The target is an ArsR family DNA-binding transcriptional regulator from Breznakia, or possibly one domain of it. Its site is largely helical, with a hydrophobic surface bordered by polar and charged residues.

Target sequence: MENRKADECQHTQFQRVDELDAVEAEELAIFFKMYADATRLKILHVLFKGEMCVQCIADELEMSQSAISHQLAILKRNRIIKSRRDKKNMFYSLDDRHIELIFNAAYEHMKE

The starting design was a three-helix minibinder of 63 residues: MSKKEQLLILFAFLLAAQSLKKQNGPSEEMEQKLISFIDKQFEGFDPDLREIFKKGIREIYSQ

Modelled complex:
């Protein structure tokens, strides 16, 4: 019997301030970091075309390889992209195709 | 706010949701909190865009 005794926290059941606020704060910080870096969003959009090496990404975005490599390391650390080695070359792709499918569905809706 | 800006904001939120799921694993509680966050914080956004990204969160958390 999970009876909440007279002093059980009925009030806790309806509190909406503490744990949700902490999660919201962490989500907002991650959100702003991802949104504030347009280069990362551009890299992800390029990777919708498929797996690409650093040079190809850099050429597509007209940026240096070192700038692109830095951004790829961040995206990989956050598990948004993955890498694959083929001999001397490193290739990058989206870790989860669902983000591409979801983006494309929203983009097509927006254009109508 | 333009629909393009709304799309980019919702997509940034989806990326955050994916990162949290990858780090912490599946969680029905977190999934529901993220979906509820879209309805509360982006209430004025295009309802069709909001539904697309809510479905996306469910798909990410069902993996």
């Amino acid at each position: 019997m999970e009876n909440r005794k007279a002093d059980e926290c009925q009030h806790t059941q309806f509190q909406r301030v503490d744990e949700l606020d902490a999660v919201e704060a962490e989500e907002l910080a991650i959100f702003f970091k991802m949104y504030a870096d347009a280069t990362r969003l551009k890299i992800l959009h390029v990777l919708f075309k498929g797996e690409m090496c650093v040079q190809c990404i850099a050429d597509e975005l007209e940026m240096s390889q070192s700038a692109i490599s830095h951004q790829l390391a961040i995206l990989k650390r956050n598990r948004i992209i993955k890498s694959r080695r083929d001999k001397k070359n490193m290739f990058y792709s989206l870790d989860d195709r669902h983000i591409e499918l979801i983006f494309n569905a929203a983009y097509e809706h927006m254009k109508e | 706010m333009s629909k393009k800006e709304q799309l980019l904001i919702l997509f940034a939120f989806l990326l955050a949701a994916q990162s949290l799921k990858k780090q912490n694993g599946p969680s029905e509680e977190m999934e529901q909190k993220l979906i509820s966050f879209i309805d509360k914080q982006f209430e004025g956004f295009d309802p069709d865009l909001r539904e697309i990204f809510k479905k996306g969160i469910r798909e990410i958390y069902s993996q």

Every structure and binding effect described here was computed, not measured. Each variant was made from the best design so far, called the parent, and compared with it. All mutations were in the binder.

## Variant 1

With Met30 to Arg and Glu59 to Ile, the binder was predicted to rank far above the parent. In helix 2, Met30 had only grazed target Glu27, whereas Arg30 formed a salt bridge with target Glu24. In helix 3, Glu59 had brushed target His98 and Ile102, and Ile59 settled against His98. Binder Gln63 lost its hydrogen bonds to target Asp96 and His98. Either the charge pairing or the nonpolar packing could explain the gain. Both mutations were carried forward.

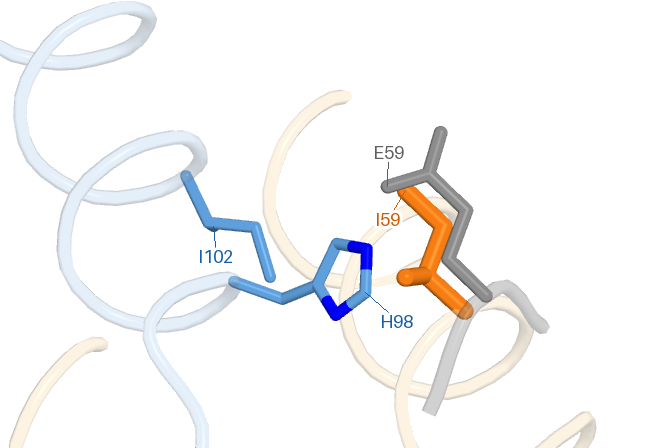
Glu59 to Ile beside target His98 and Ile102, with the old side chain gray, the new one orange and target residues blue. Here and below, any dashes link polar atoms that lie close in one sampled model; the text follows the consensus of the predictions, so the two can differ.

## Variant 2

Ala12 to Gly and Leu14 to Tyr appeared to impair predicted binding severely. In helix 1, Ala12 had rested against target Phe32 and Tyr35, while glycine scarcely reached Tyr35. Tyr14 kept leucine's contacts with target Ile99 and Ile102. Glycine removes a methyl group and tends to destabilize helices, a plausible cause, although the bulkier tyrosine may have contributed. The parent stayed.

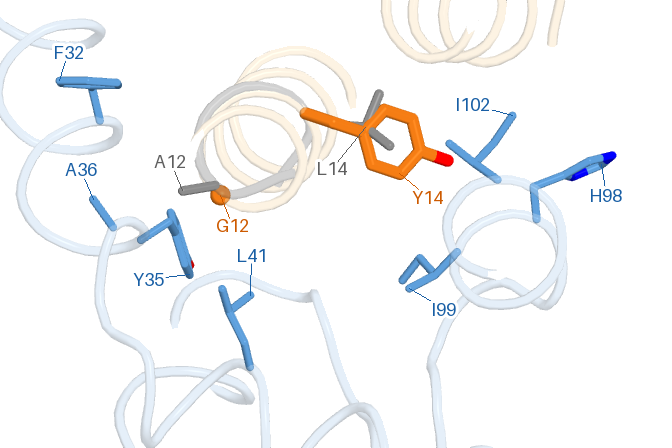
Ala12 to Gly and Leu14 to Tyr near target Phe32, Tyr35, Ile99 and Ile102.

## Variant 3

Bearing Asp48 to Arg and Phe53 to Ala, the binder bound far less strongly in the prediction and was dropped. In the parent's helix 3, Asp48 lay against target His109 and Phe53 against target Ile102 and Ala106. The variant could not be placed reliably. Removing the ring may have left a hydrophobic gap, but the charge reversal was not tested separately.

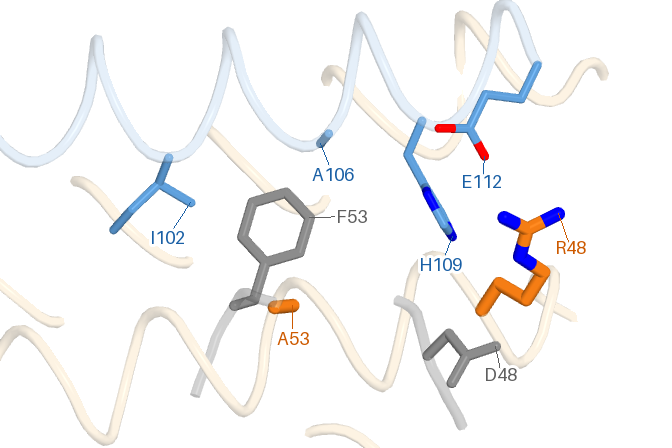
Asp48 to Arg and Phe53 to Ala near target Ile102, Ala106, His109 and Glu112.

## Variant 4

Ser36 to Asp was modeled next, and it appeared to leave binding essentially unaffected. Neither residue at this helix 2 position made lasting contact with the target, which probably explains why the added charge mattered so little. Ser36 was retained.

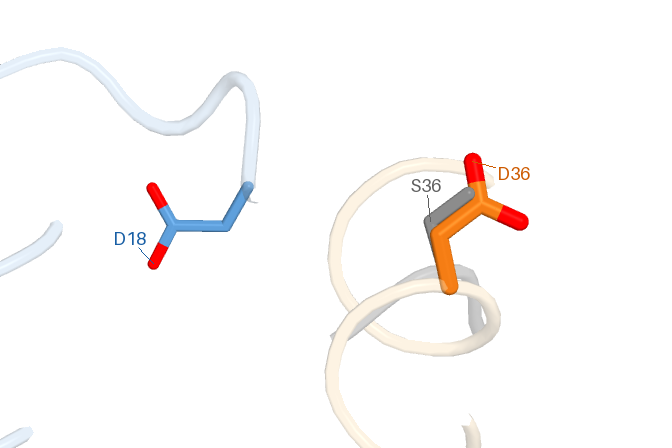
Ser36 to Asp, shown with target Asp18.

## Variant 5

Phe13 to Ile and Phe53 to Tyr, when placed in the parent, shifted predicted binding sharply for the worse. Phe13 of helix 1 had met target Phe32, and Phe53 had covered target Ile102 and Ala106. No dependable binding arrangement emerged. Isoleucine gave up an aromatic pairing and tyrosine brought a hydroxyl toward a nonpolar patch, so either may have been costly. Both phenylalanines stayed.

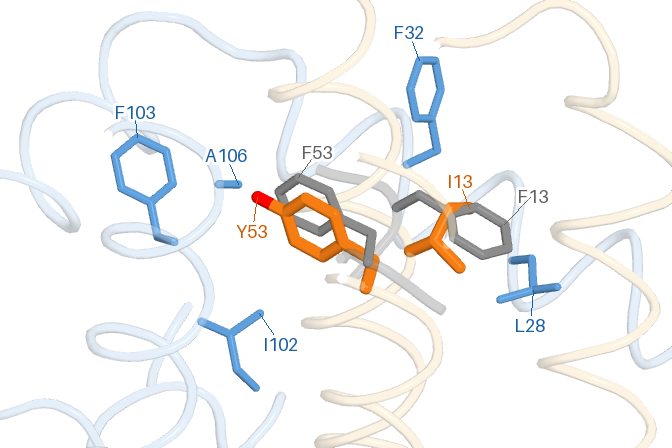
Phe13 to Ile and Phe53 to Tyr near target Phe32, Ile102 and Ala106.

## Variant 6

With Leu14 to Asp and Ser19 to Tyr, the binder was expected to rank far below the parent. Leu14 had packed against target Ile99 and Ile102. Ser19, also in helix 1, had touched target Phe31 and hydrogen-bonded to the backbone of target Asn78. The variant's position was uncertain. A carboxylate suits isoleucine neighbors poorly, and tyrosine may have been too large for serine's space. Neither was kept.

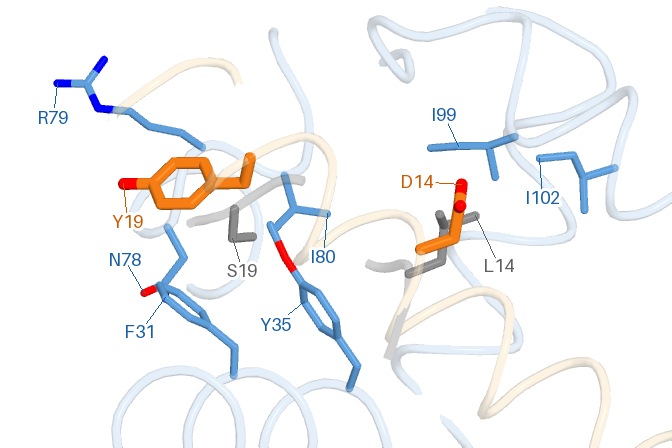
Leu14 to Asp and Ser19 to Tyr near target Phe31, Asn78, Ile99 and Ile102.

## Variant 7

Leu15 to Met and Ala16 to Leu appeared to weaken computed binding greatly. In helix 1, Leu15 had occupied a pocket of target Tyr35, Leu44, Ile80 and Ile99, while Ala16 faced target Phe31. The model found no convincing fit. Both replacements were nonpolar, which suggested a problem of shape, perhaps crowding at position 16. The parent was unchanged.

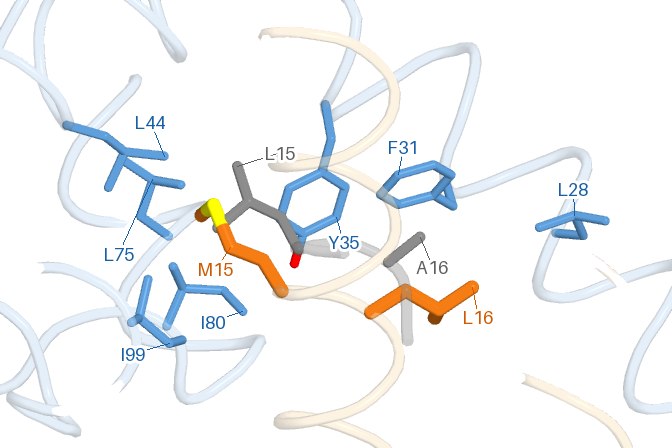
Leu15 to Met and Ala16 to Leu near target Phe31, Tyr35, Leu44, Ile80 and Ile99.

## Variant 8

Bearing Lys3 to Met and Ser19 to Pro, the binder was predicted to bind much more weakly and was set aside. Lys3, at the start of helix 1, had leaned on target Met110, and Ser19 had engaged target Phe31 and Asn78. The complex was not confidently modeled. Proline lacks serine's hydroxyl and disrupts helices, making it the likelier, though unproven, cause.

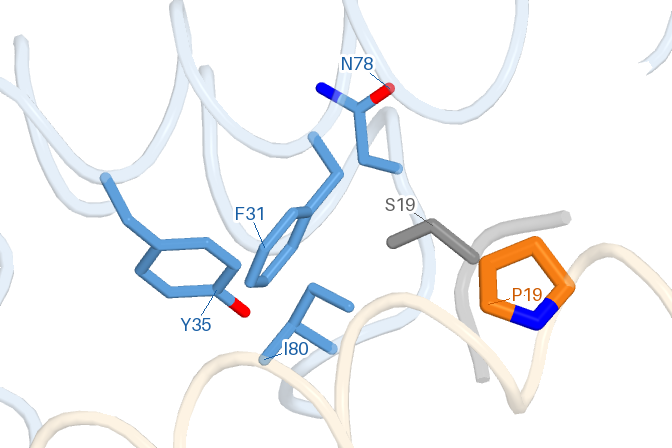
Ser19 to Pro near target Phe31, Tyr35 and Asn78.

## Variant 9

Leu15 to Trp and Lys40 to His were modeled together and appeared to impair binding heavily. Lys40 of helix 2 had no persistent target partner, whereas Leu15 sat in its hydrophobic pocket. With no trustworthy placement to inspect, an overfilled pocket was only an inference. Neither mutation was adopted.

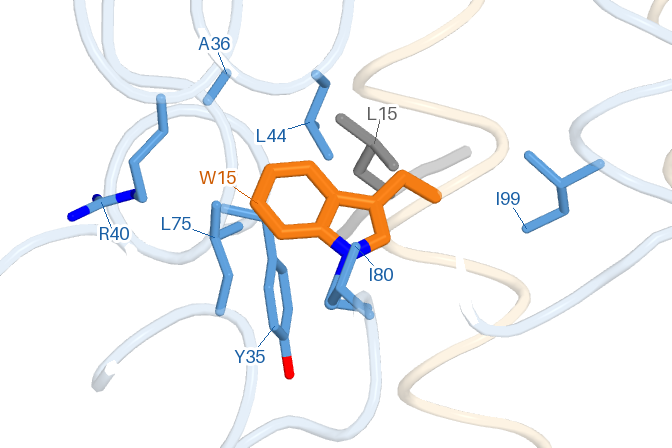
Leu15 to Trp among target Tyr35, Leu44, Ile80 and Ile99.

## Variant 10

Ile52 to Asp, when placed in the parent, shifted predicted binding favorably. In helix 3, isoleucine had packed against target Ala105, Ala106 and His109. Aspartate lost Ala105, kept the others and added a hydrogen bond to His109, suggesting that this edge of the site suited a polar partner.

Binder Asp46, Asp48 and Leu49 lost contacts with His109. Elsewhere, binder Gln18 gained a hydrogen bond to target Asp96, binder Leu20 reached target Phe31, and binder Lys40 formed a salt bridge with target Glu19, so the benefit may not have been purely local. This variant became the parent.

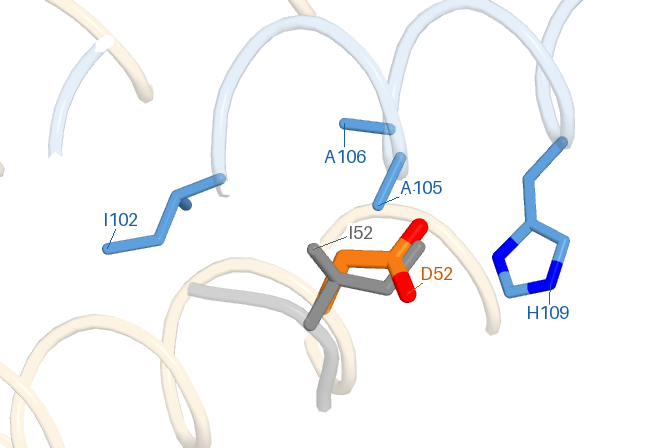
Ile52 to Asp near target Ala105, Ala106 and His109.

## Variant 11

With Ile9 to Thr and Gln18 to Phe, the binder was predicted to rank above the parent. Both lay in helix 1. Threonine preserved the contact with target Phe32. Gln18 had touched target Ile80 and hydrogen-bonded to target Asp96, while Phe18 spread across Ile80, Asp95, Asp96 and Ile99. The broader packing may have outweighed the loss of that bond and of binder Lys40's salt bridge, though neither mutation was isolated. Both were carried forward.

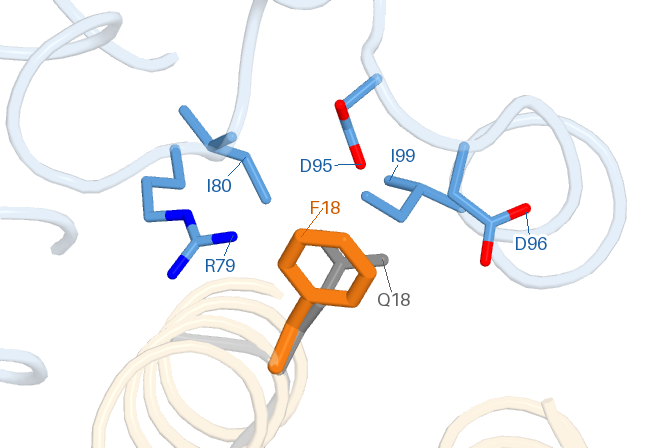
Gln18 to Phe near target Ile80, Asp95, Asp96 and Ile99.

## Variant 12

Leu20 to Tyr and Asp48 to Asn appeared to damage predicted binding badly. Leu20 of helix 1 had nestled against target Glu27, Leu28 and Phe31. Asp48 had touched target His109, close to the like-charged Glu112. The variant's binding mode was unresolved. Asparagine might have eased that repulsion, so tyrosine's bulk was a reasonable suspect, but Asp48 may also have mattered. The parent stayed.

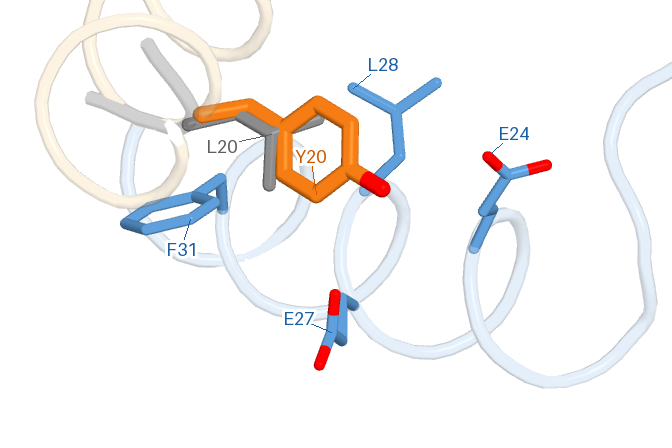
Leu20 to Tyr near target Glu27, Leu28 and Phe31.

## Variant 13

Bearing Leu15 to Arg alone, the binder bound far less strongly in the model and was discarded. Leucine's packing with target Tyr35, Leu44, Ile80 and Ile99 gave way to no credible docked arrangement. A long, charged side chain was presumably a poor match for this hydrophobic pocket.

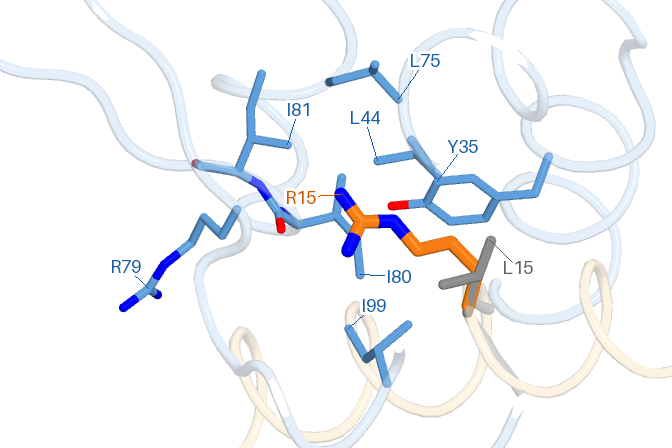
Leu15 to Arg, laid onto the parent's pose, near target Tyr35, Leu44, Ile80 and Ile99.

## Variant 14

Modeled here were Thr9 to Glu and Phe18 to Val, which appeared to impair binding. Glu9 made only glancing contact with target Phe32, where threonine had packed. Of phenylalanine's partners, Val18 kept only target Ile80. Binder Leu14 gained target Ile99, but binder Leu20 and Gln23 lost target Glu27. Thinner packing at either mutated position could account for the result. Neither mutation was kept.

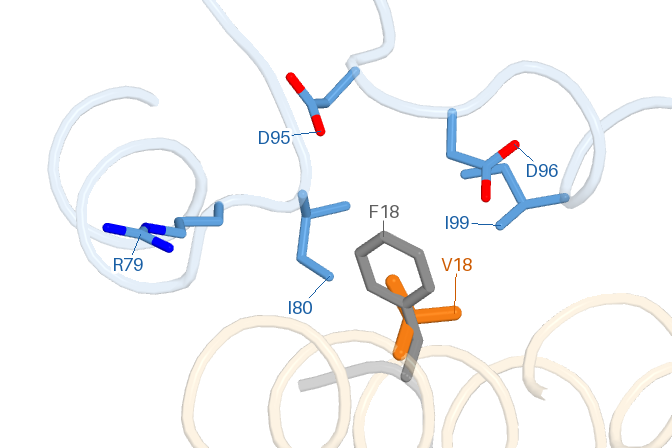
Phe18 to Val near target Ile80, Asp95, Asp96 and Ile99.

## Variant 15

Phe18 to Val and Ser19 to Thr, when placed in the parent, left predicted binding about where it was. Val18 again reached only target Ile80, with binder Leu14 picking up target Ile99. Thr19 kept serine's contact with target Phe31 and hydrogen bond to target Tyr35, and replaced the bond to target Asn78's backbone with packing against Asn78 and Tyr35. Either threonine offset a cost of valine, or Glu9 had caused much of the previous loss. The parent was retained.

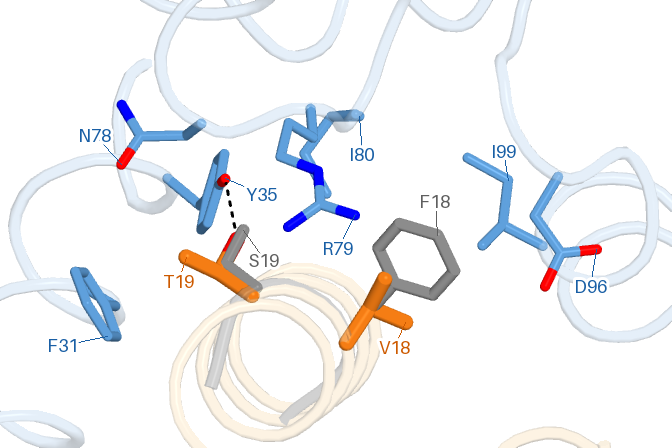
Phe18 to Val and Ser19 to Thr near target Phe31, Tyr35, Asn78 and Ile80.

## Variant 16

With Leu15 to Met and Gln63 to Lys, the binder was predicted to rank below the parent and was not adopted. Met15 kept leucine's pocket partners. At the C-terminus, Gln63 had skimmed target Asp96 and His98, while lysine found no stable partner. Binder Phe18 lost target Asp95, and binder Ser19 lost its bond to target Asn78. Methionine may have nudged helix 1, though the lysine could share responsibility. The milder loss than in variant 7 suggested that Leu16 had added harm there.

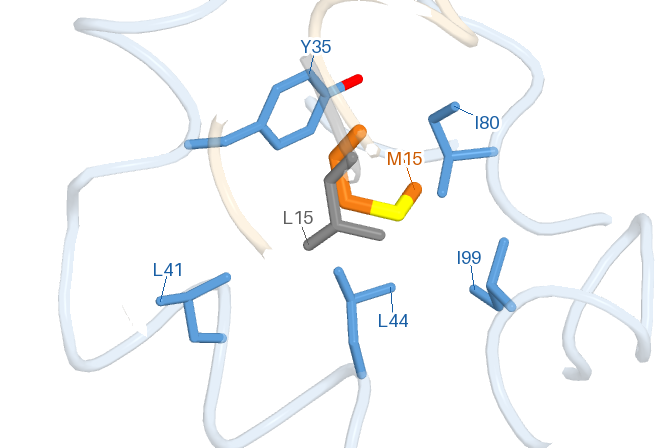
Leu15 to Met among target Tyr35, Leu44, Ile80 and Ile99.

## Overall best design

The best design was variant 11, which carried Ile9 to Thr, Gln18 to Phe, Met30 to Arg, Ile52 to Asp and Glu59 to Ile. It was predicted to bind far better than the start, with a confidently modeled interface.

Final sequence: MSKKEQLLTLFAFLLAAFSLKKQNGPSEEREQKLISFIDKQFEGFDPDLREDFKKGIRIIYSQ

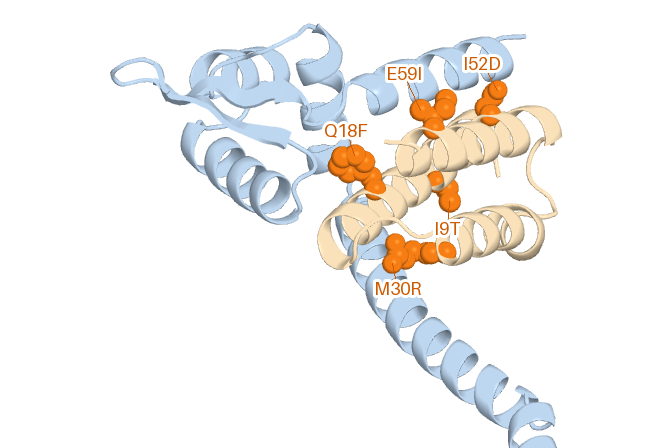
The final complex, with the target pale blue, the binder pale orange and side chains that differ from the start as orange spheres.

## What the predictions favored

The predictions favored a nonpolar face on binder helix 1, with Leu15 in the pocket of target Tyr35, Leu44, Ile80 and Ile99. Around it, binder Leu7, Phe11, Phe13, Leu14 and Leu20 covered hydrophobic surface, as did Phe53 and Ile59 from helix 3. Small residues suited binder positions 12 and 16, and a small hydroxyl-bearing one suited 19. Phenylalanine packed broadly at 18, although valine was tolerated alongside Thr19.

At the edges, the predictions favored binder Asp52 against target His109, the only gain traced to a single mutation. Binder Arg30 against target Glu24 was part of the largest gain.

Arginine at binder position 15 was clearly disfavored. Paired mutations also argued, less directly, against other replacements of Leu15, glycine or proline within helix 1, added bulk at 16, 19 or 20, and replacing Leu14 or either Phe13 or Phe53.